# Side-chain variants of a minibinder against BolA

The target was the cell division protein BolA from Pseudomonadota.

Target sequence: MNTLEQIEQALQALKPTQLEIEDDSASHAGHAGNTGGGHYNLFIVSDAFEGLSLIQRHRLVFAHVDALMQSQIHALSIQAKTPNEVSQP

Starting minibinder sequence: PPSAEGDEDFAIMAAWGEKVLKEFASVKKPSAELIIDGRYFLNFFIAALDKVNARNRRRAEEYIERFKKVLREAGVKVN

Here is the predicted structure of the unmutated complex.
Amino acid sequence: MNTLEQIEQALQALKPTQLEIEDDSASHAGHAGNTGGGHYNLFIVSDAFEGLSLIQRHRLVFAHVDALMQSQIHALSIQAKTPNEVSQP
Amino acid sequence: PPSAEGDEDFAIMAAWGEKVLKEFASVKKPSAELIIDGRYFLNFFIAALDKVNARNRRRAEEYIERFKKVLREAGVKVN
Repeated sequence: MNTLEQIEQALQALKPTQLEIEDDSASHAGHAGNTGGGHYNLFIVSDAFEGLSLIQRHRLVFAHVDALMQSQIHALSIQAKTPNEVSQP
Repeated sequence: PPSAEGDEDFAIMAAWGEKVLKEFASVKKPSAELIIDGRYFLNFFIAALDKVNARNRRRAEEYIERFKKVLREAGVKVN
């Protein structure tokens, strides 16, 4: 299971209505051979964020991927929204 | 041009980051929960480097070094 699939699997606990992950590192992980880890951009929509402030949403997401952050992810940019926030003009 | 949403998020997160750094300074041994917050803010500022304006990039670089220092003093490996 690759890093993207592991992130997707870990975040299913938040029951996202939208989950998009972009691997921004673009490099071949096997050729890097270093501590580089990938840079990932995460867009996640979930009712779990209802009533949460920006920092609370980010902490919730980070808690589910913390193990991956220690070895496989160099940096994770997080956008965390509720369904209402993305459905309104 | 830099995103207006990015500037607001950065300011909010910088304010919280300062609170977390103050907590690190107030304790002899940080709790596991505080260490997780330290790692989160280190990640936040690293991820921000390519998404913010030049002023906030310098601030993020300063925060990265401050969080690395407190995490290393707590026995956390950071590079």

All structures and outcomes below were predicted by computation, and none was tested experimentally.

## Step 1: I46R

After I46R, the binder was predicted to hold the target far more tightly than the starting design did. In the binder's second helix, arginine lay against target His74, as isoleucine had. Elsewhere, binder Glu5 gained a salt bridge to target Lys81, and binder Phe44 met target His58, suggesting a better overall seating. This variant became the working design.

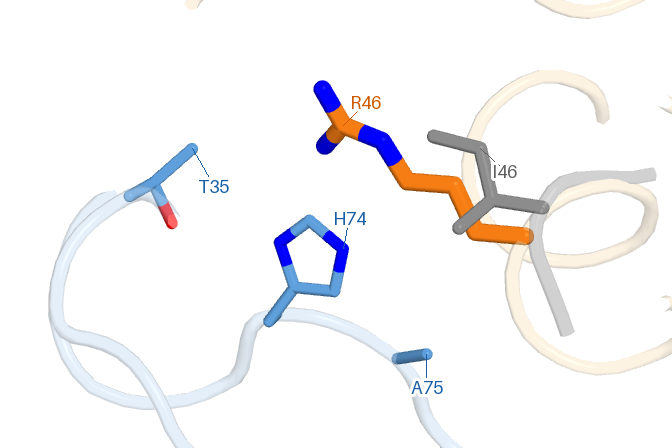
I46R near target Thr35, His74 and Ala75, with the old side chain gray, the new one orange and target residues blue. Throughout, dashed lines are the polar contacts of just the one model drawn; the text counts only contacts that most of the models share.

## Step 2: A47T

The A47T mutant looked like a large setback in the predictions. Binder Ala47, in the second helix, had rested on target Ser77, whereas threonine met Ala75. The binder's first helix lost its salt bridge to target Lys81 and the packing of Asp9 and Ile12 against target Leu54. The branched side chain may have shifted the binder, and alanine was retained.

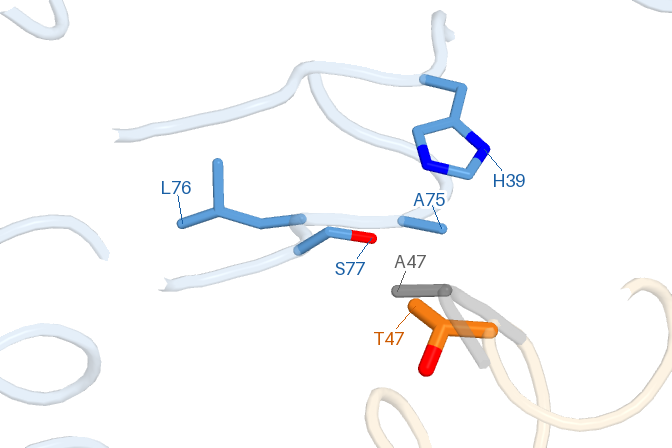
A47T beside target His39, Ala75, Leu76 and Ser77.

## Step 3: E5V

Here E5V sharply lowered predicted binding. Valine, in the first helix, could not replace glutamate's salt bridge to target Lys81 and found no lasting partner. Binder Ile12 also left target Leu54, while binder Met13 and Phe44 left target His58. The mutation was dropped.

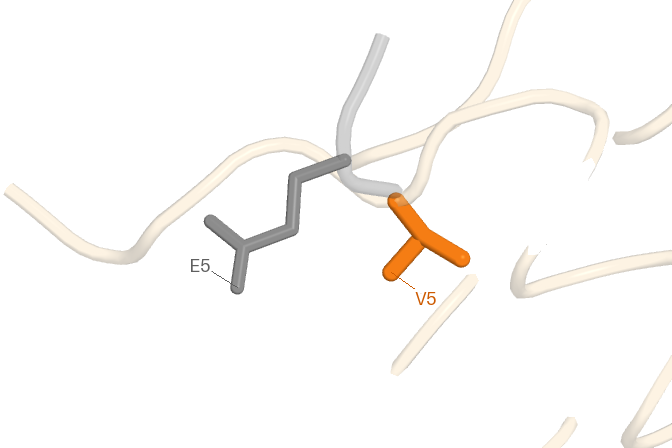
E5V, with the old binder overlaid on the new pose and no target residue near enough to draw.

## Step 4: A47Y

Introducing A47Y greatly decreased the binder's computed affinity. The mutant could not be placed reliably on the target, so its contacts were unknown. Together with the threonine result, this suggested little room beside target Ser77, and the binder kept Ala47.

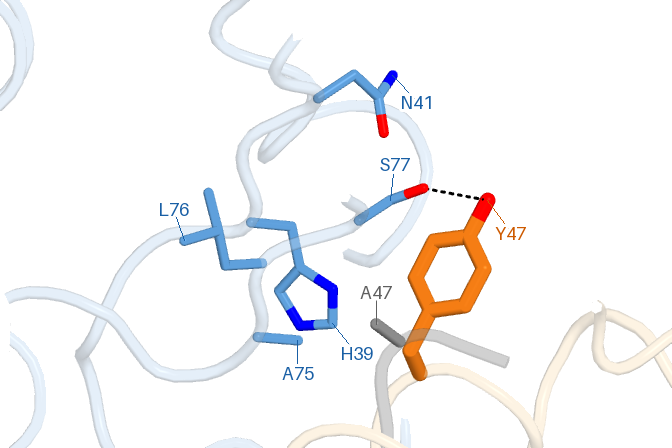
A47Y with target His39, Asn41, Ala75, Leu76 and Ser77.

## Step 5: I36Q

After I36Q, the modelled binder gripped the target more tightly than the working design did. Isoleucine, in the second helix, had only grazed target Phe62. Glutamine packed against that ring and hydrogen-bonded to target Asp66, its methylene groups and amide apparently suiting a partly polar site. The mutation was carried forward.

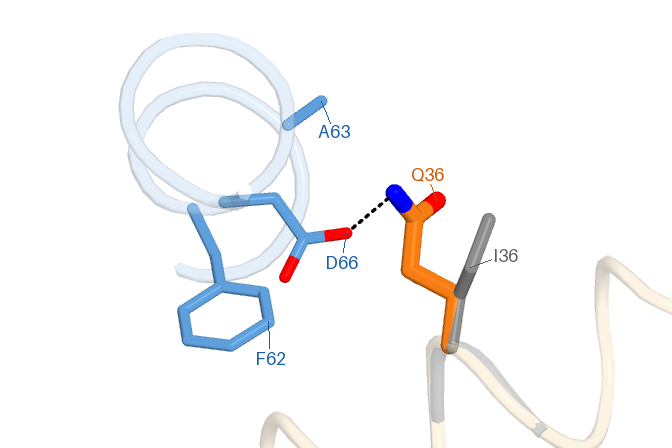
I36Q beside target Phe62, Ala63 and Asp66.

## Step 6: E5W

The E5W mutant appeared much weaker in the predictions. Tryptophan gave up the salt bridge to target Lys81 without settling against anything else, and binder Asp9, Ile12 and Met13 all lost target Leu54. As with valine, the first helix seemed to loosen, and Glu5 stayed.

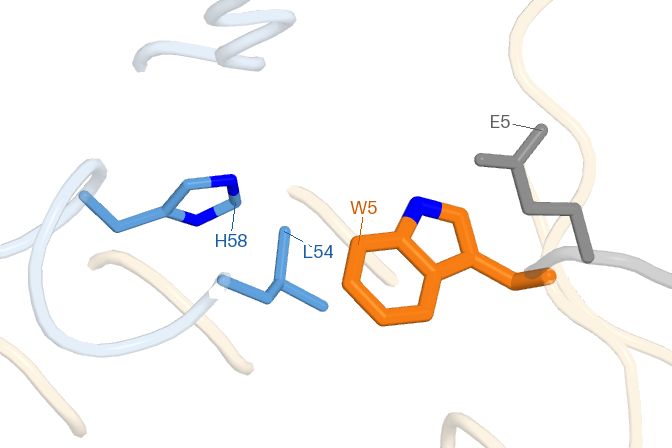
E5W near target Leu54 and His58, with the old binder superimposed on the new pose.

## Step 7: E5Y

Here E5Y lowered modelled binding. Tyrosine lay against target Ser77, as binder Lys51 now did, but the bridge to target Lys81 was gone and binder Ile12 left target Leu54. The new packing may have offset part of the loss, but the mutation was not kept.

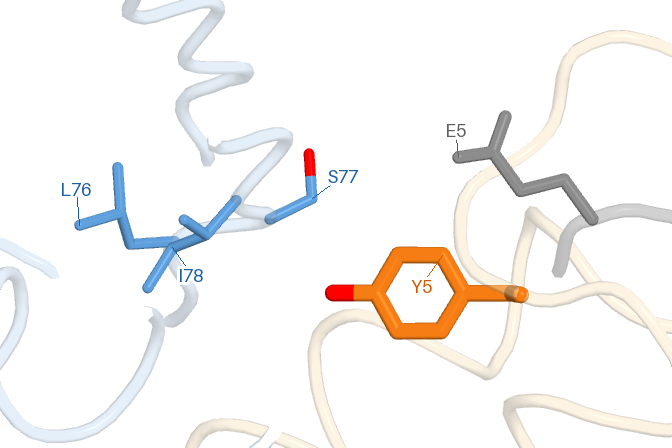
E5Y near target Leu76, Ser77 and Ile78, with the old binder overlaid on the new pose.

## Step 8: F44T

Introducing F44T into the second helix greatly decreased predicted affinity. Phenylalanine had leaned on target His58, which the shorter threonine failed to engage. Although binder Ile12 gained target Ile55, binder Glu5, Phe41 and Lys51 lost target Lys81, Ile55 and Asn41, respectively. The ring probably supported the wider interface, and it was retained.

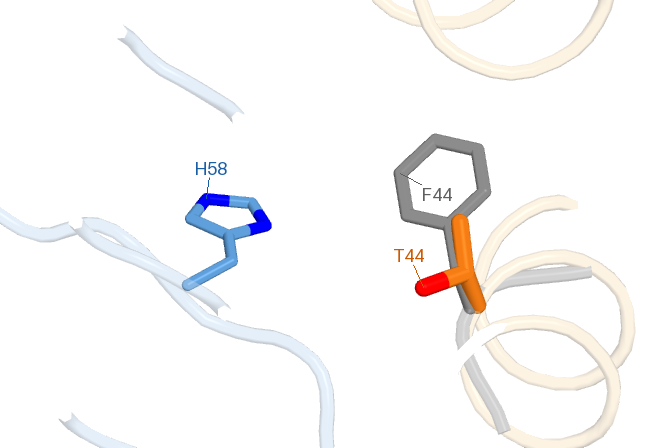
F44T beside target His58.

## Step 9: K51Y

After K51Y, the binder was expected to hold on more loosely than the working design. At this loop position, tyrosine preserved lysine's hydrogen bond to target Asn41 and added packing against Ser77, while binder Asp50 lost target His28. The ring may have displaced the loop, though the contacts gave no clear explanation. Lysine stayed.

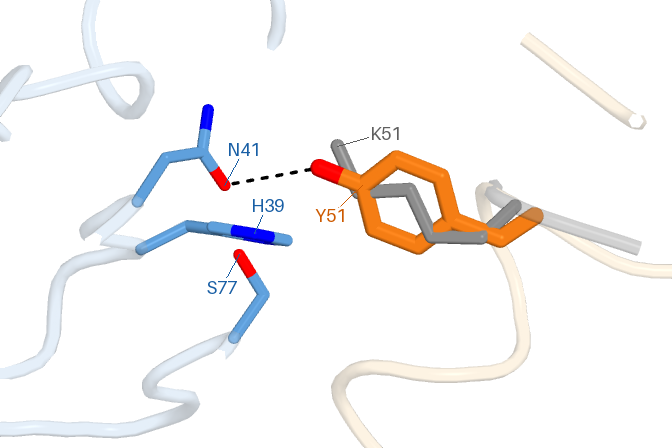
K51Y with target His39, Asn41 and Ser77.

## Step 10: D9P

The D9P mutant looked like a large loss in computed binding. Aspartate had rested against target Leu54, which proline only brushed. Binder Ile12 and Phe44 also lost target Leu54 and His58, respectively. Proline lacks a backbone amide hydrogen and may have distorted the first helix. The mutation was discarded.

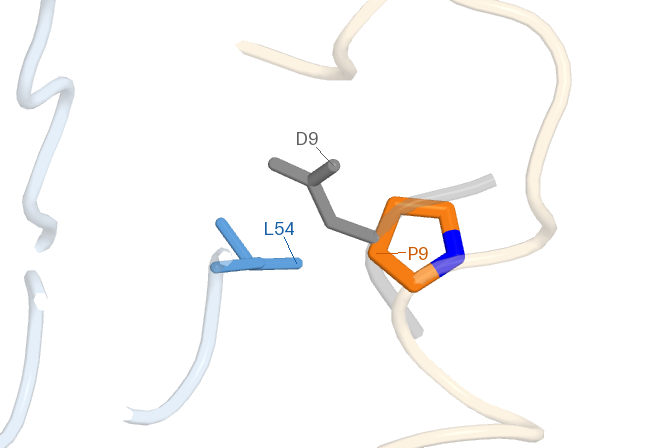
D9P beside target Leu54.

## Step 11: F41L

Here F41L kept predicted binding about steady. Leucine, in the second helix, lost phenylalanine's contact with target Ile55, and binder Phe44 left target His58. In possible compensation, binder Ile12 reached target Ile55 and binder Trp16 met target Arg59. The working design kept Phe41.

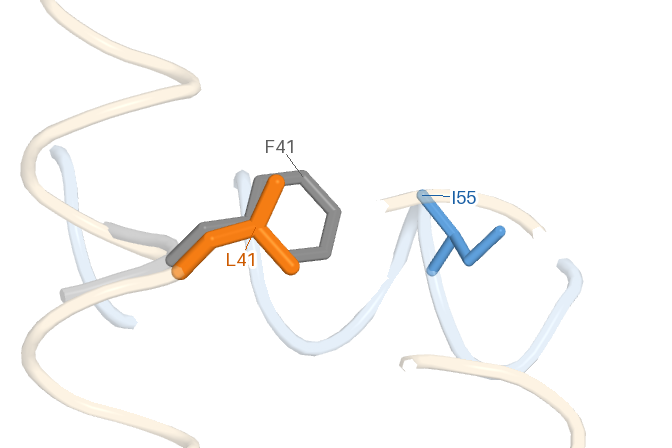
F41L beside target Ile55.

## Step 12: Y40M

Introducing Y40M increased the binder's computed affinity. Tyrosine, in the second helix, had packed against target His58 and Phe62 and hydrogen-bonded to His58. Methionine kept the packing without the bond, and binder Asp50 lost target His28. A flexible nonpolar chain perhaps fitted these rings better, although the contacts alone did not explain the gain. The mutation joined the working design.

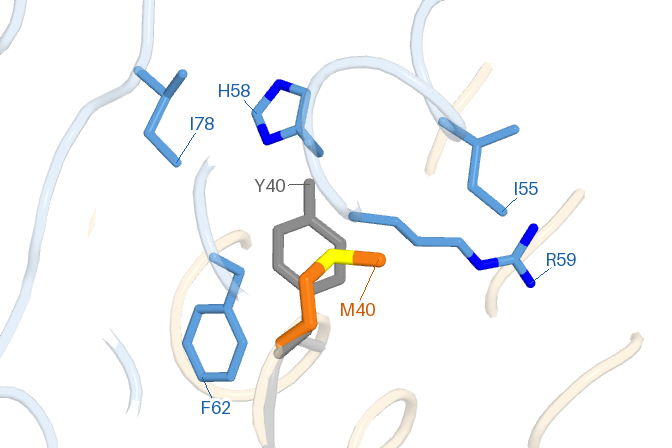
Y40M among target Ile55, His58, Arg59, Phe62 and Ile78.

## Step 13: Q36T

After Q36T, the binder was predicted to hold on about as tightly as the working design. Threonine stayed against target Phe62 but lost the hydrogen bond to Asp66, suggesting that this bond was dispensable in the Y40M background. Glutamine was retained.

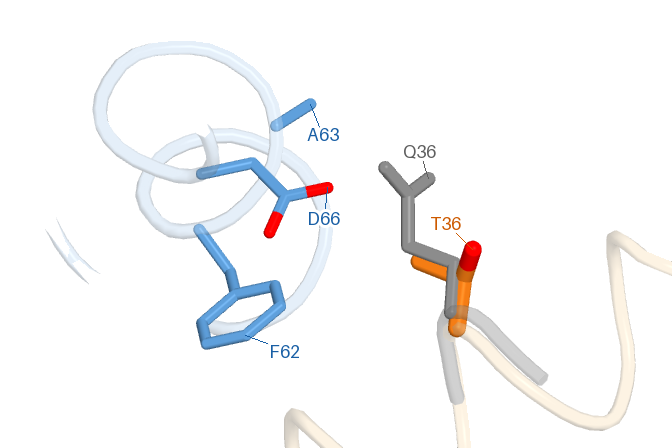
Q36T near target Phe62, Ala63 and Asp66.

## Step 14: Q36K

The Q36K mutant looked like an even trade in the predictions and was not adopted. Lysine only skimmed target Phe62 and Asp66, where glutamine had packed and hydrogen-bonded. Glutamine's earlier advantage over isoleucine may therefore have reflected polarity more than any particular contact.

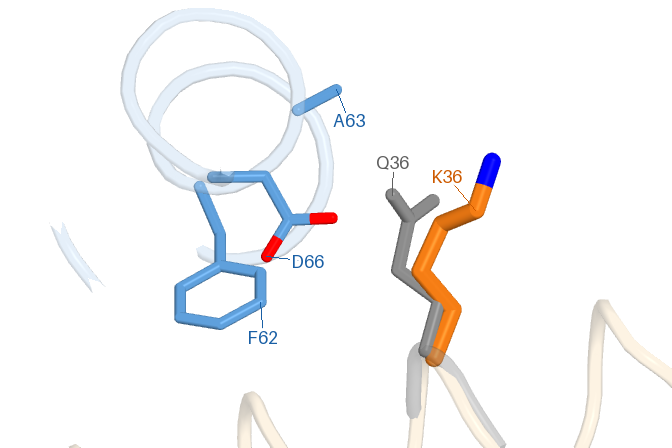
Q36K with target Phe62, Ala63 and Asp66.

## Step 15: K51M

Here K51M left modelled binding roughly level. Methionine lost the hydrogen bond to target Asn41 and made only glancing contact with Ser77. Binder Asp50 no longer sat near the like-charged target Asp24, which may have balanced the loss. The working design was unchanged.

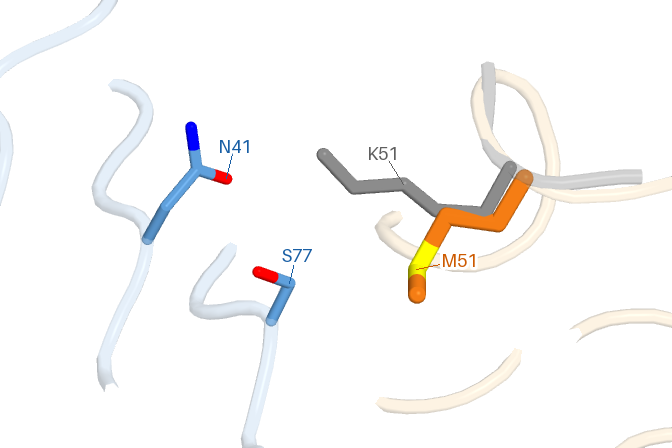
K51M near target Asn41 and Ser77.

## Step 16: E5F

Introducing E5F left predicted affinity essentially unchanged. Phenylalanine exchanged the salt bridge to target Lys81 for packing against Ser77. Unlike valine, tryptophan and tyrosine, it spared the binder's other contacts, which may explain why it was tolerated. However, it alone was tried alongside Y40M. Glutamate was kept.

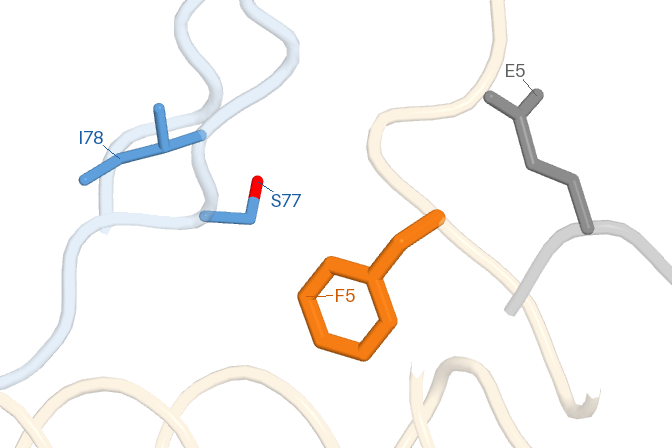
E5F near target Ser77 and Ile78, with the old binder superimposed on the new pose.

## Step 17: K51T

After K51T, the binder's computed grip was about the same as the working design's. Threonine made no persistent target contact, again suggesting that the hydrogen bond to target Asn41 contributed little. Lysine remained.

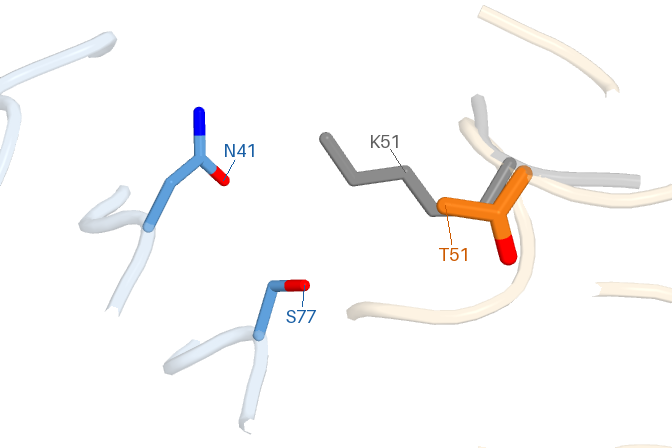
K51T beside target Asn41 and Ser77.

## The final design

The best design combined I46R, I36Q and Y40M. It was predicted to bind far better than the start, and its interface was modelled with confidence.

Final sequence: PPSAEGDEDFAIMAAWGEKVLKEFASVKKPSAELIQDGRMFLNFFRAALDKVNARNRRRAEEYIERFKKVLREAGVKVN

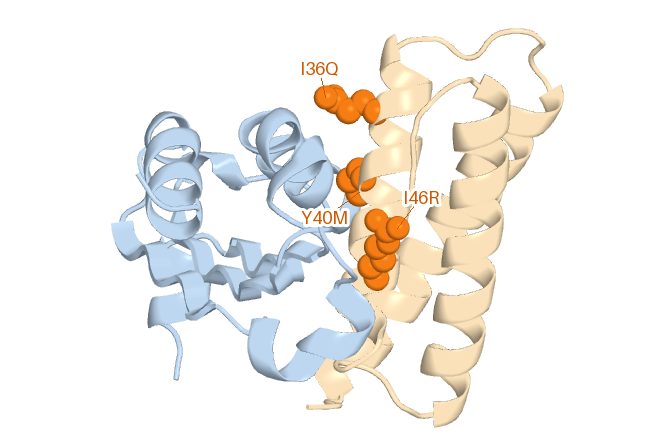
The final complex, with the target pale blue, the binder pale orange and the side chains that differ from the start as orange spheres.

## What BolA wants from a binder

The predictions favored nonpolar packing over the target's helical patch of Leu54, Ile55, His58 and Phe62, supplied by binder Ile12, Met13, Trp16, Met40, Phe41 and Phe44. Methionine outranked tyrosine at position 40, leucine was tolerated at 41, and phenylalanine far outranked threonine at 44. Binder Asp37 and Arg39 formed salt bridges to target Arg59 and Asp66, and binder Asn43 hydrogen-bonded to the backbone of target Leu76, though these positions were never varied.

Around this core, the predictions favored arginine at binder position 46, against target His74, a small alanine at 47, against target Ser77, and a polar residue at 36. Position 5 did best with glutamate paired to target Lys81, or with phenylalanine in the final background.

They disfavored larger side chains at binder position 47, proline at 9, tyrosine at 51, and replacements at 5 that cost the first helix some of its packing against target Leu54.